The target is the chemotaxis protein CheW from Clostridiaceae, an adaptor of the kind that couples bacterial chemoreceptors to the kinase CheA. The binder is a nanobody (VHH), numbered sequentially along its chain and not by an antibody scheme. All structures and outcomes described here are model predictions, not experimental results.

Target sequence: MNGKALTFFINEKMFGLDIKLVKEISRKVEFSEVPDSDPNIVGLMNLRGQVVTLFRLSNILELESSSQNDESACIILKALPNQPHQIGFLIDRTGDVVDIQDGWCEKTPANVEEVKSEYIKEVVKLDNKLLLMLDTDVVFDTQ

Starting nanobody: QVQLVESGGGLVQPGRSLRLSCAASGYPFEFLNMAWYRQAPGKQRELVASIEDDGSTDYADSVKGRFTISRDNGKNTVYLQMNSLKPEDTAVYYCNVLGDLYWGQGTQVTVSS

This is the structural model for those sequences.
Amino acid sequence: MNGKALTFFINEKMFGLDIKLVKEISRKVEFSEVPDSDPNIVGLMNLRGQVVTLFRLSNILELESSSQNDESACIILKALPNQPHQIGFLIDRTGDVVDIQDGWCEKTPANVEEVKSEYIKEVVKLDNKLLLMLDTDVVFDTQ
Amino acid sequence: QVQLVESGGGLVQPGRSLRLSCAASGYPFEFLNMAWYRQAPGKQRELVASIEDDGSTDYADSVKGRFTISRDNGKNTVYLQMNSLKPEDTAVYYCNVLGDLYWGQGTQVTVSS
């Protein structure tokens, strides 16, 4: 992509998504658990009267998380096509908004560390680290 | 990097008006949800007004009918028009983008005779 990405961390790996998809970030995460729900769903968050389905992204990506510390946050997405409700997800900590140029992007290799390549749109090289751009359509497929 | 600069604060008498401005840089403004918060001495920061990228607005009950949030995407600026000011509106007013991610440095509004 060429534009701006919001970066964030899970298991010390740097992830990103197009900032156009982001509604907001909340560092005060309060939710109600839902019995018998999808194991990847943490619960329901009330964001100023709007119901947000809160996912545990680390579980979806099959990564360990330090989400039990007080520095946990969540990212809330803008309304997605074909989704009746807003979606949010827990992260270990926020990063910054960064500029991405198409020349920095590479095809997702088959063995992107511990993350399945199907969840990653592209990989961006930043200095000495990789930025893994999420494919939110794949990650949050509710079918 | 996103930067937010508030301006337009000051000392005014009750019943008067002020217009706050927040200039955003480092990001295409048209995709941002913007908000104004305020913090009075010894109190928690509270939401005053918000405006989404589609122009939808929301207001705290304490300011409804007196305050108006607006945006000018061509100038990357959000405004807060504050009419019929009361001493209870005295606070530092902060511009905000993306919820808890980016905050301005604040501008002081003091309503006093």

The site centres on target residues Ile19 to Lys28, which run from a helix through a strand into a loop. It also takes in strand residues Lys4, Leu6 and Thr94 to Val97, and loop residues Arg48 and Lys78.

In the starting complex, CDR3 lies along the target strand, with binder Leu98 and Asp100 forming main-chain hydrogen bonds to target Ile25. Binder Leu101 also contacts Ile25, and binder Tyr102 meets target Val97. From CDR1, Tyr27, Pro28 and Phe31 cover target Lys4, Ile19 and Lys20. From CDR2, Glu52 and Asp53 form salt bridges with target Lys23 and Lys78, respectively, and framework Leu47 rests on target Arg48. Every mutation is in the binder, and each mutant is built on and compared with the template, meaning the best design up to that point.

The Asp53Lys mutant is set against the template, and its predicted binding is inferior. Asp53 in CDR2 pairs with target Lys78, whereas the mutant cannot be placed reliably on the target. Reversing the charge removes that salt bridge and probably brings like charges together. The starting design remains the template.

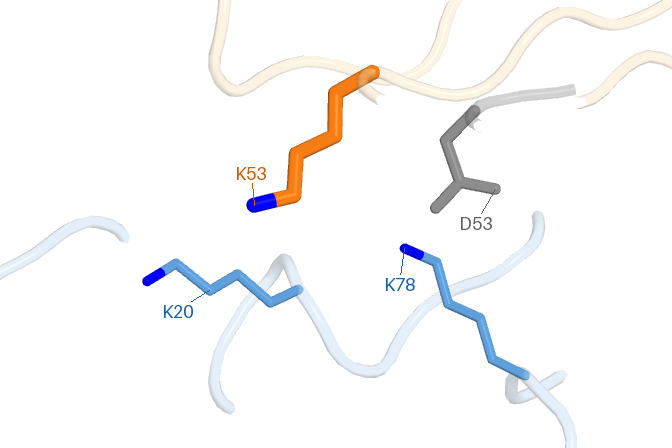
Asp53Lys near target Lys20 and Lys78, with the old side chain in gray, the new one in orange and target residues in blue. Each close-up shows one of several predicted models, with close polar atoms joined by dashes; some don't hold up in repeat predictions, and the text doesn't count them.

Leu98Tyr appears neutral for predicted binding. Leu98 in CDR3 rests against target Ile19. The tyrosine keeps this contact and the main-chain bond to Ile25, and extends to target Val22, Lys23 and Glu24, while binder Leu101 picks up target Leu6. There is evidently room for a ring, but the wider contact brings no clear benefit, and the mutation is not kept.

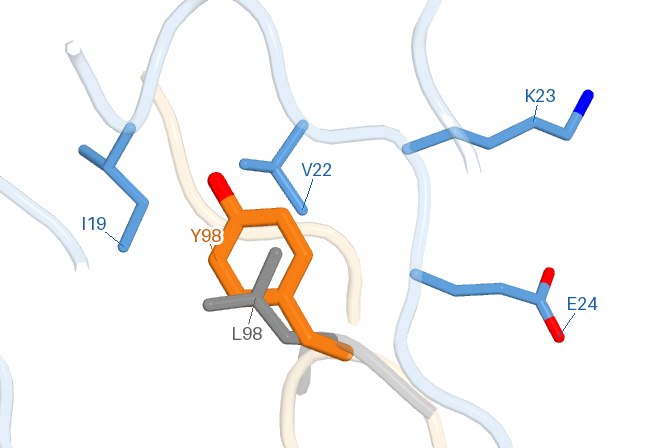
Leu98Tyr with target Ile19, Val22, Lys23 and Glu24.

For the Asn33Thr mutant, predicted binding is essentially unchanged. Both side chains at this CDR1 position only graze target Lys23, so exchanging one small polar group for another seems to matter little in this template. Asn33 stays.

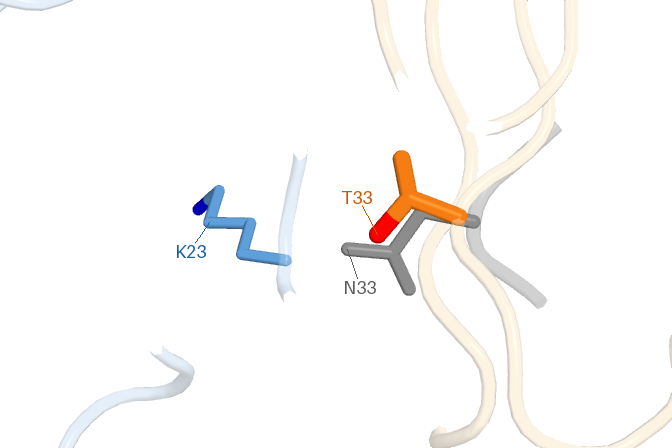
Asn33Thr beside target Lys23.

The double mutant Pro28Ala/Asp100Asn is predicted to bind far less well than the template. Pro28 in CDR1 lies against target Lys4. Asp100 in CDR3 bonds to the main chain of target Ile25, contacts Ser26 and Arg27, and hydrogen-bonds to Arg27 through both its backbone and its side chain. The mutant yields no dependable binding geometry. Loss of a negative charge beside Arg27 or a looser CDR1 could be responsible, but the effects cannot be separated. Neither mutation is kept.

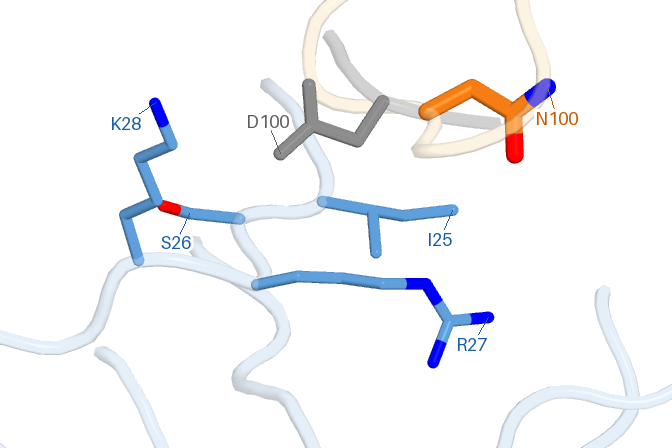
The Asp100Asn mutation of the double mutant, with target Ile25, Ser26, Arg27 and Lys28.

Asp100Arg seems, by prediction, to hurt binding severely. The aspartate's contacts with target Ile25 to Arg27 give way to a complex that cannot be modelled with confidence. Arginine cannot accept a hydrogen bond as the carboxylate does, and its positive charge is probably unwelcome near target Arg27 and Lys28. The template is unchanged.

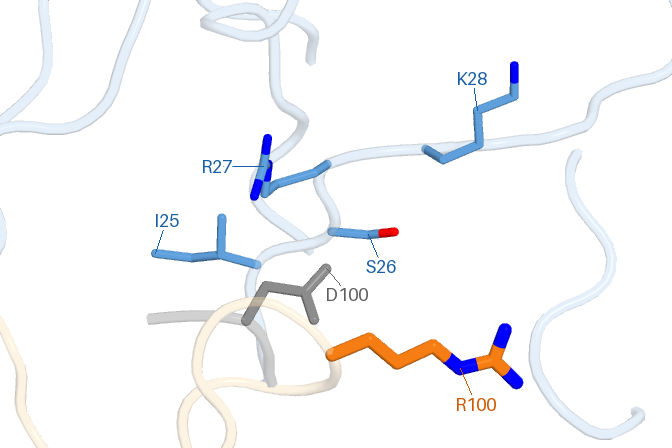
Asp100Arg with target Ile25, Ser26, Arg27 and Lys28.

With Leu98Ile, modelled binding stays about the same. Isoleucine preserves the contact with target Ile19 and the main-chain bond to Ile25, and adds packing against Glu24 and Ile25. Elsewhere, binder Pro28 gains target Ile19 while binder Tyr27 loses target Lys4. As with tyrosine, the position appears tolerant of shape, and leucine is retained.

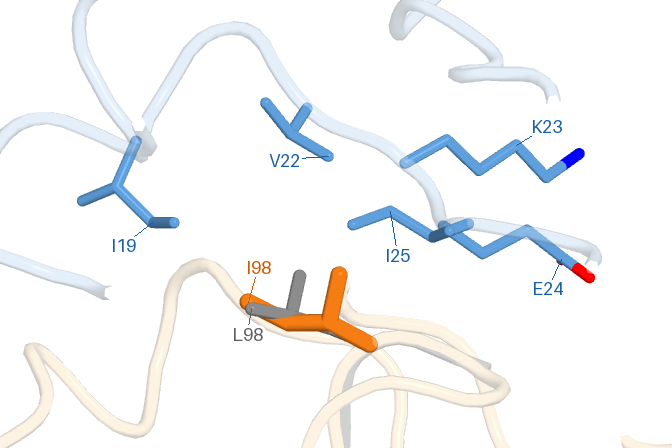
Leu98Ile with target Ile19 and Val22 to Ile25.

Set against the template, the Phe31Leu mutant has far superior predicted binding. Phe31 in CDR1 lies on target Lys20, and its backbone hydrogen-bonds to target Lys78. Leucine keeps the Lys20 contact without that bond. Binder Leu101 gains target Leu6, and binder Tyr102 no longer rests on target Val97.

These exchanges do not by themselves explain so large a gain. The smaller side chain may let the loops seat better, since binder Asn33 now hydrogen-bonds to the backbone of target Val22 and Lys23, and binder Tyr102 to target Asp96. This mutant becomes the template.

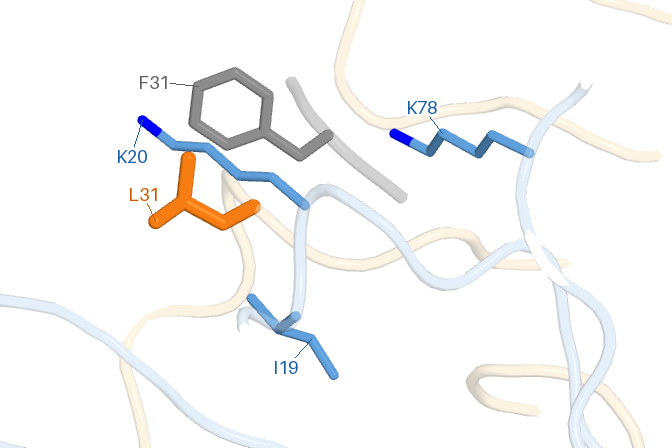
Phe31Leu with target Ile19, Lys20 and Lys78.

Tyr27Val together with Leu101Ile appears to weaken predicted binding. In this template, Tyr27 in CDR1 only brushes target Lys4, Val97 and Asp99, and valine brushes Lys4 alone. In CDR3, Ile101 keeps target Ile25 but trades Leu6 for Thr94. Binder Pro28 gains target Ile19 and the backbone of binder Leu31 bonds to target Lys78, but the Asn33 bond to target Lys23, the Leu98 contact with Ile19 and the Tyr102 bond to Asp96 all disappear. The losses are dispersed and cannot be assigned to either mutation. Neither is kept.

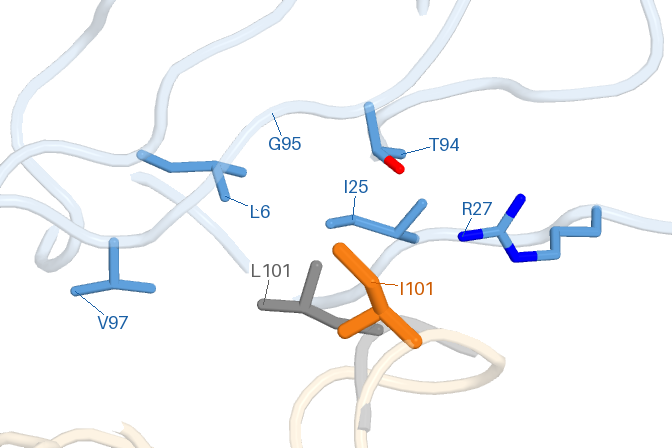
The Leu101Ile mutation of the double mutant, with target Leu6, Ile25, Arg27, Thr94, Gly95 and Val97.

For the Asn33Asp/Leu98Glu mutant, predicted binding deteriorates sharply. In the template, Asn33 bonds to the backbone of target Val22 and Lys23, and Leu98 covers target Ile19 and Val22. No trustworthy complex emerges for the mutant. Aspartate lacks the amide hydrogen-bond donor, and glutamate would put a charge on a nonpolar surface near target Glu24, so either could contribute. Both are discarded.

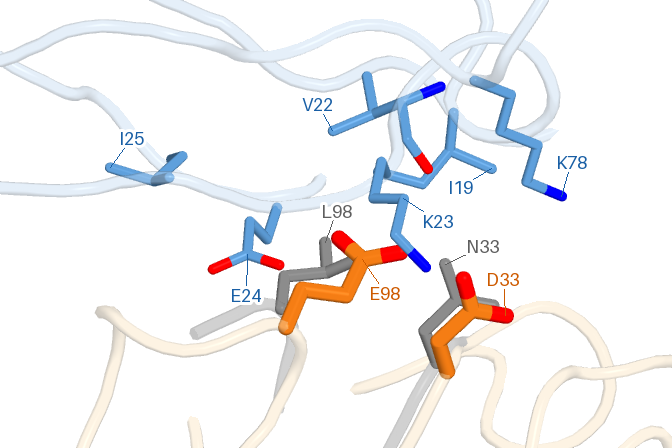
Leu98Glu and Asn33Asp, with the mutant laid onto the earlier design's pose, near target Ile19, Val22 to Ile25 and Lys78.

Asn33Thr, now made in the Leu31 template, is predicted to bind less well than that template. Threonine gives up the bonds to the backbone of target Val22 and Lys23, instead contacting and hydrogen-bonding to Glu24, and the nanobody shifts on the target. Binder Leu98 and Asp100 lose their main-chain pairing with target Ile25, and Leu98 leaves Ile19. New contacts from binder Pro28, Leu31 and Tyr102 apparently do not compensate. The same mutation was neutral when Asn33 was scarcely engaged, which suggests that its cost depends on what the asparagine is doing in a given template. Asn33 is retained.

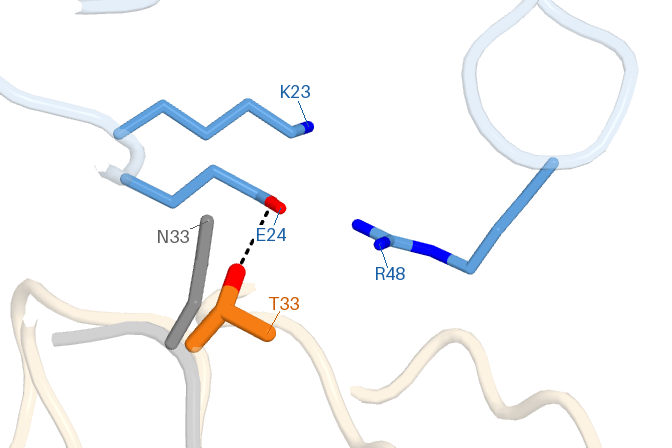
Asn33Thr, with the old binder laid onto the new pose, near target Lys23, Glu24 and Arg48.

Leu98Thr combined with Asp100Arg looks highly damaging to predicted binding. Both template residues pair with target Ile25, with Leu98 also covering Ile19 and Val22 and Asp100 holding Arg27. The mutant's placement is uncertain. Asp100Arg alone was similarly disruptive in the starting design and may suffice here, so little can be concluded about threonine. The template stands.

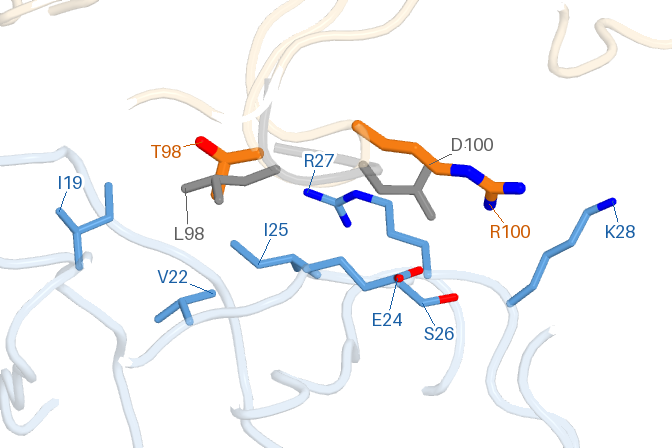
Asp100Arg and Leu98Thr with target Ile19, Val22 and Glu24 to Lys28.

For Leu101Ile on its own, modelled binding falls steeply. Leu101 spans target Leu6 and Ile25, whereas the isoleucine mutant finds no convincing position on the target. Branching next to the backbone may fit this hydrophobic patch poorly. The contacts do not explain why the same mutation was less disruptive alongside Tyr27Val. It is not carried forward.

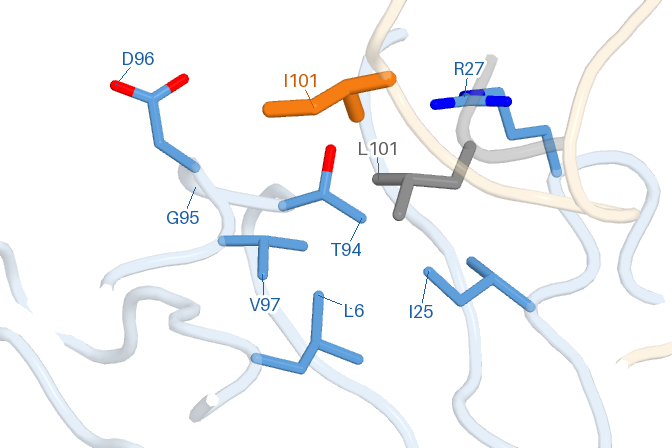
Leu101Ile with target Leu6, Ile25, Arg27 and Thr94 to Val97.

The Tyr27His mutant is compared with the template, and its predicted binding is superior. Where tyrosine only skims target Lys4, Val97 and Asp99, histidine hydrogen-bonds to Lys4 and to the backbone of Val97, and also lies against Val97. A compact ring that can both donate and accept hydrogen bonds seems well suited to this partly polar edge of the site. His27 joins Leu31 in the template.

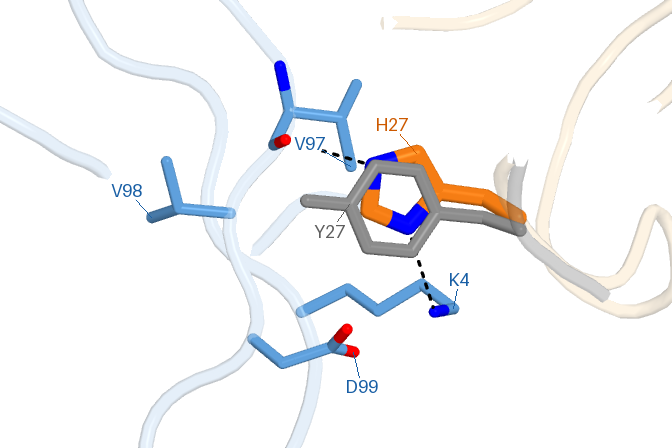
Tyr27His with target Lys4, Val97, Val98 and Asp99.

Leu98Phe seems to make little difference to predicted binding. Phenylalanine keeps the contact with target Ile19 and the main-chain bond to Ile25, and adds Val22. Binder Asp100 gains a salt bridge with target Arg27 but loses its Ile25 main-chain bond and its Ser26 contact, and binder His27 loses its bond to target Lys4. Gains and losses appear to offset each other, and Leu98 stays.

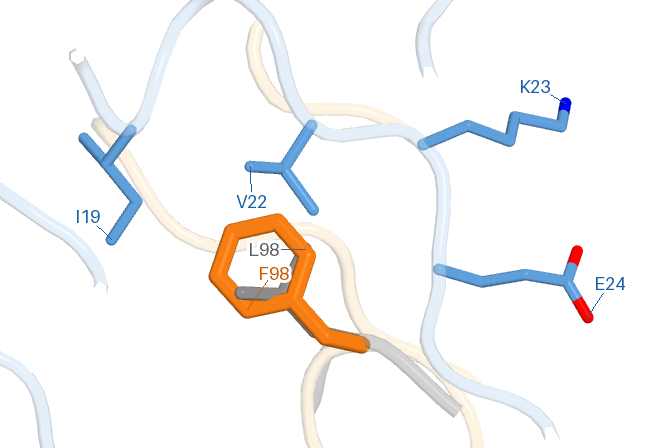
Leu98Phe with target Ile19, Val22, Lys23 and Glu24.

With Asn33Asp alone, binding is expected to deteriorate. The asparagine's bonds to the backbone of target Val22 and Lys23 are replaced by glancing contacts with Lys23 and Lys78, and binder His27 loses its bond to target Lys4. Despite the nearby lysines, no salt bridge forms at position 33. This suggests that the position needs a hydrogen-bond donor more than a complementary charge. The template is unchanged.

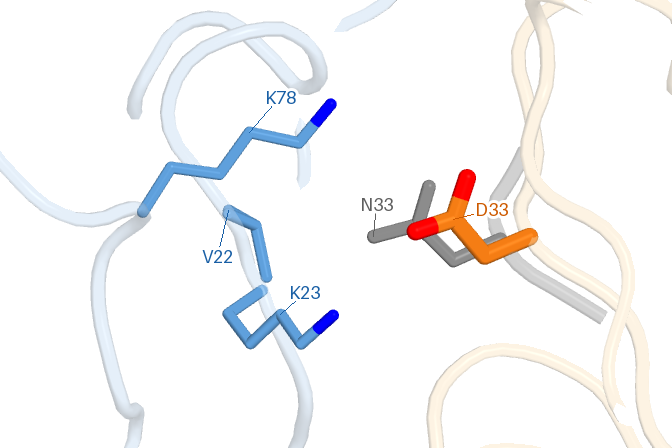
Asn33Asp with target Val22, Lys23 and Lys78.

The Leu32Gly mutant is about level with the template in predicted binding. Leu32 in CDR1 makes only marginal contact with target Ile19, and glycine makes no persistent contact at all. Binder His27 loses its bond to the backbone of target Val97 without evident cost. The leucine side chain seems to contribute little to the interface, but removing it offers no advantage, and it is retained.

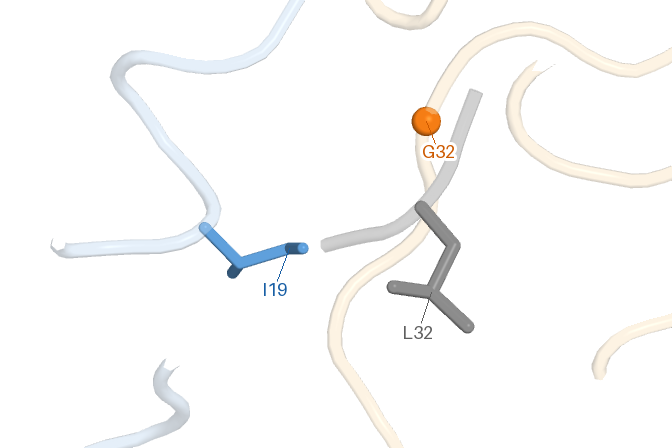
Leu32Gly near target Ile19.

Pro28Tyr together with Leu101Phe appears to help predicted binding. Tyr28 keeps the proline's contact with target Lys4 and extends to Val97. Phe101 keeps target Leu6 and Ile25 and also reaches Thr94, Asp96 and Val97. Binder His27 loses its hydrogen bonds to target Lys4 and Val97, and binder Tyr102 loses its bond to the Val97 backbone. Broader aromatic packing plausibly outweighs these losses, although neither mutation is tested alone and the credit cannot be divided. Both are carried forward.

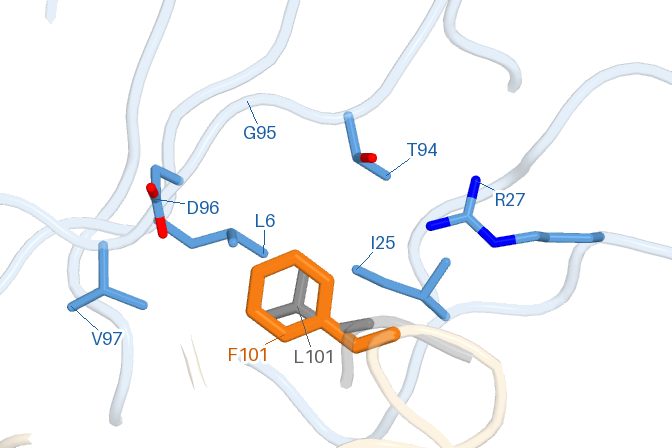
The Leu101Phe mutation of the double mutant, with target Leu6, Ile25, Arg27 and Thr94 to Val97.

The best design overall carries Tyr27His, Pro28Tyr, Phe31Leu and Leu101Phe. Its interface is modelled with confidence, and it is predicted to bind far better than the starting nanobody.

Final sequence: QVQLVESGGGLVQPGRSLRLSCAASGHYFELLNMAWYRQAPGKQRELVASIEDDGSTDYADSVKGRFTISRDNGKNTVYLQMNSLKPEDTAVYYCNVLGDFYWGQGTQVTVSS

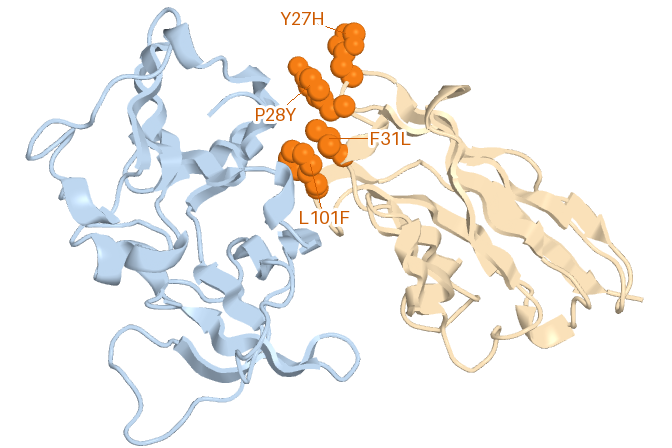
The whole final complex, with the target in pale blue, the binder in pale orange and the side chains that differ from the start as orange spheres.

The predictions favor a binder whose CDR3 pairs with the main chain of target Ile25 through positions 98 and 100. Position 100 is best left as aspartate, hydrogen-bonded to target Arg27. Position 98 accepts leucine, isoleucine, phenylalanine or tyrosine over target Ile19, with no reward for extra bulk. Position 101 suits leucine or, at least alongside Tyr28, phenylalanine, covering target Leu6 and Ile25 and, with the ring, reaching Val97.

In CDR1, the predictions favor leucine over phenylalanine at 31 and, once that is in place, asparagine at 33 to engage the backbone of target Val22 and Lys23. Histidine is preferred to tyrosine at 27, although its hydrogen bonds do not persist in the final design, where Tyr28 covers target Lys4 and Val97. In CDR2, Asp53 faces target Lys78, and the untested Glu52 retains its salt bridge with target Lys23. The changes to avoid, by these predictions, are a positive charge at 53 or 100, isoleucine at 101, and threonine or aspartate in place of an engaged Asn33.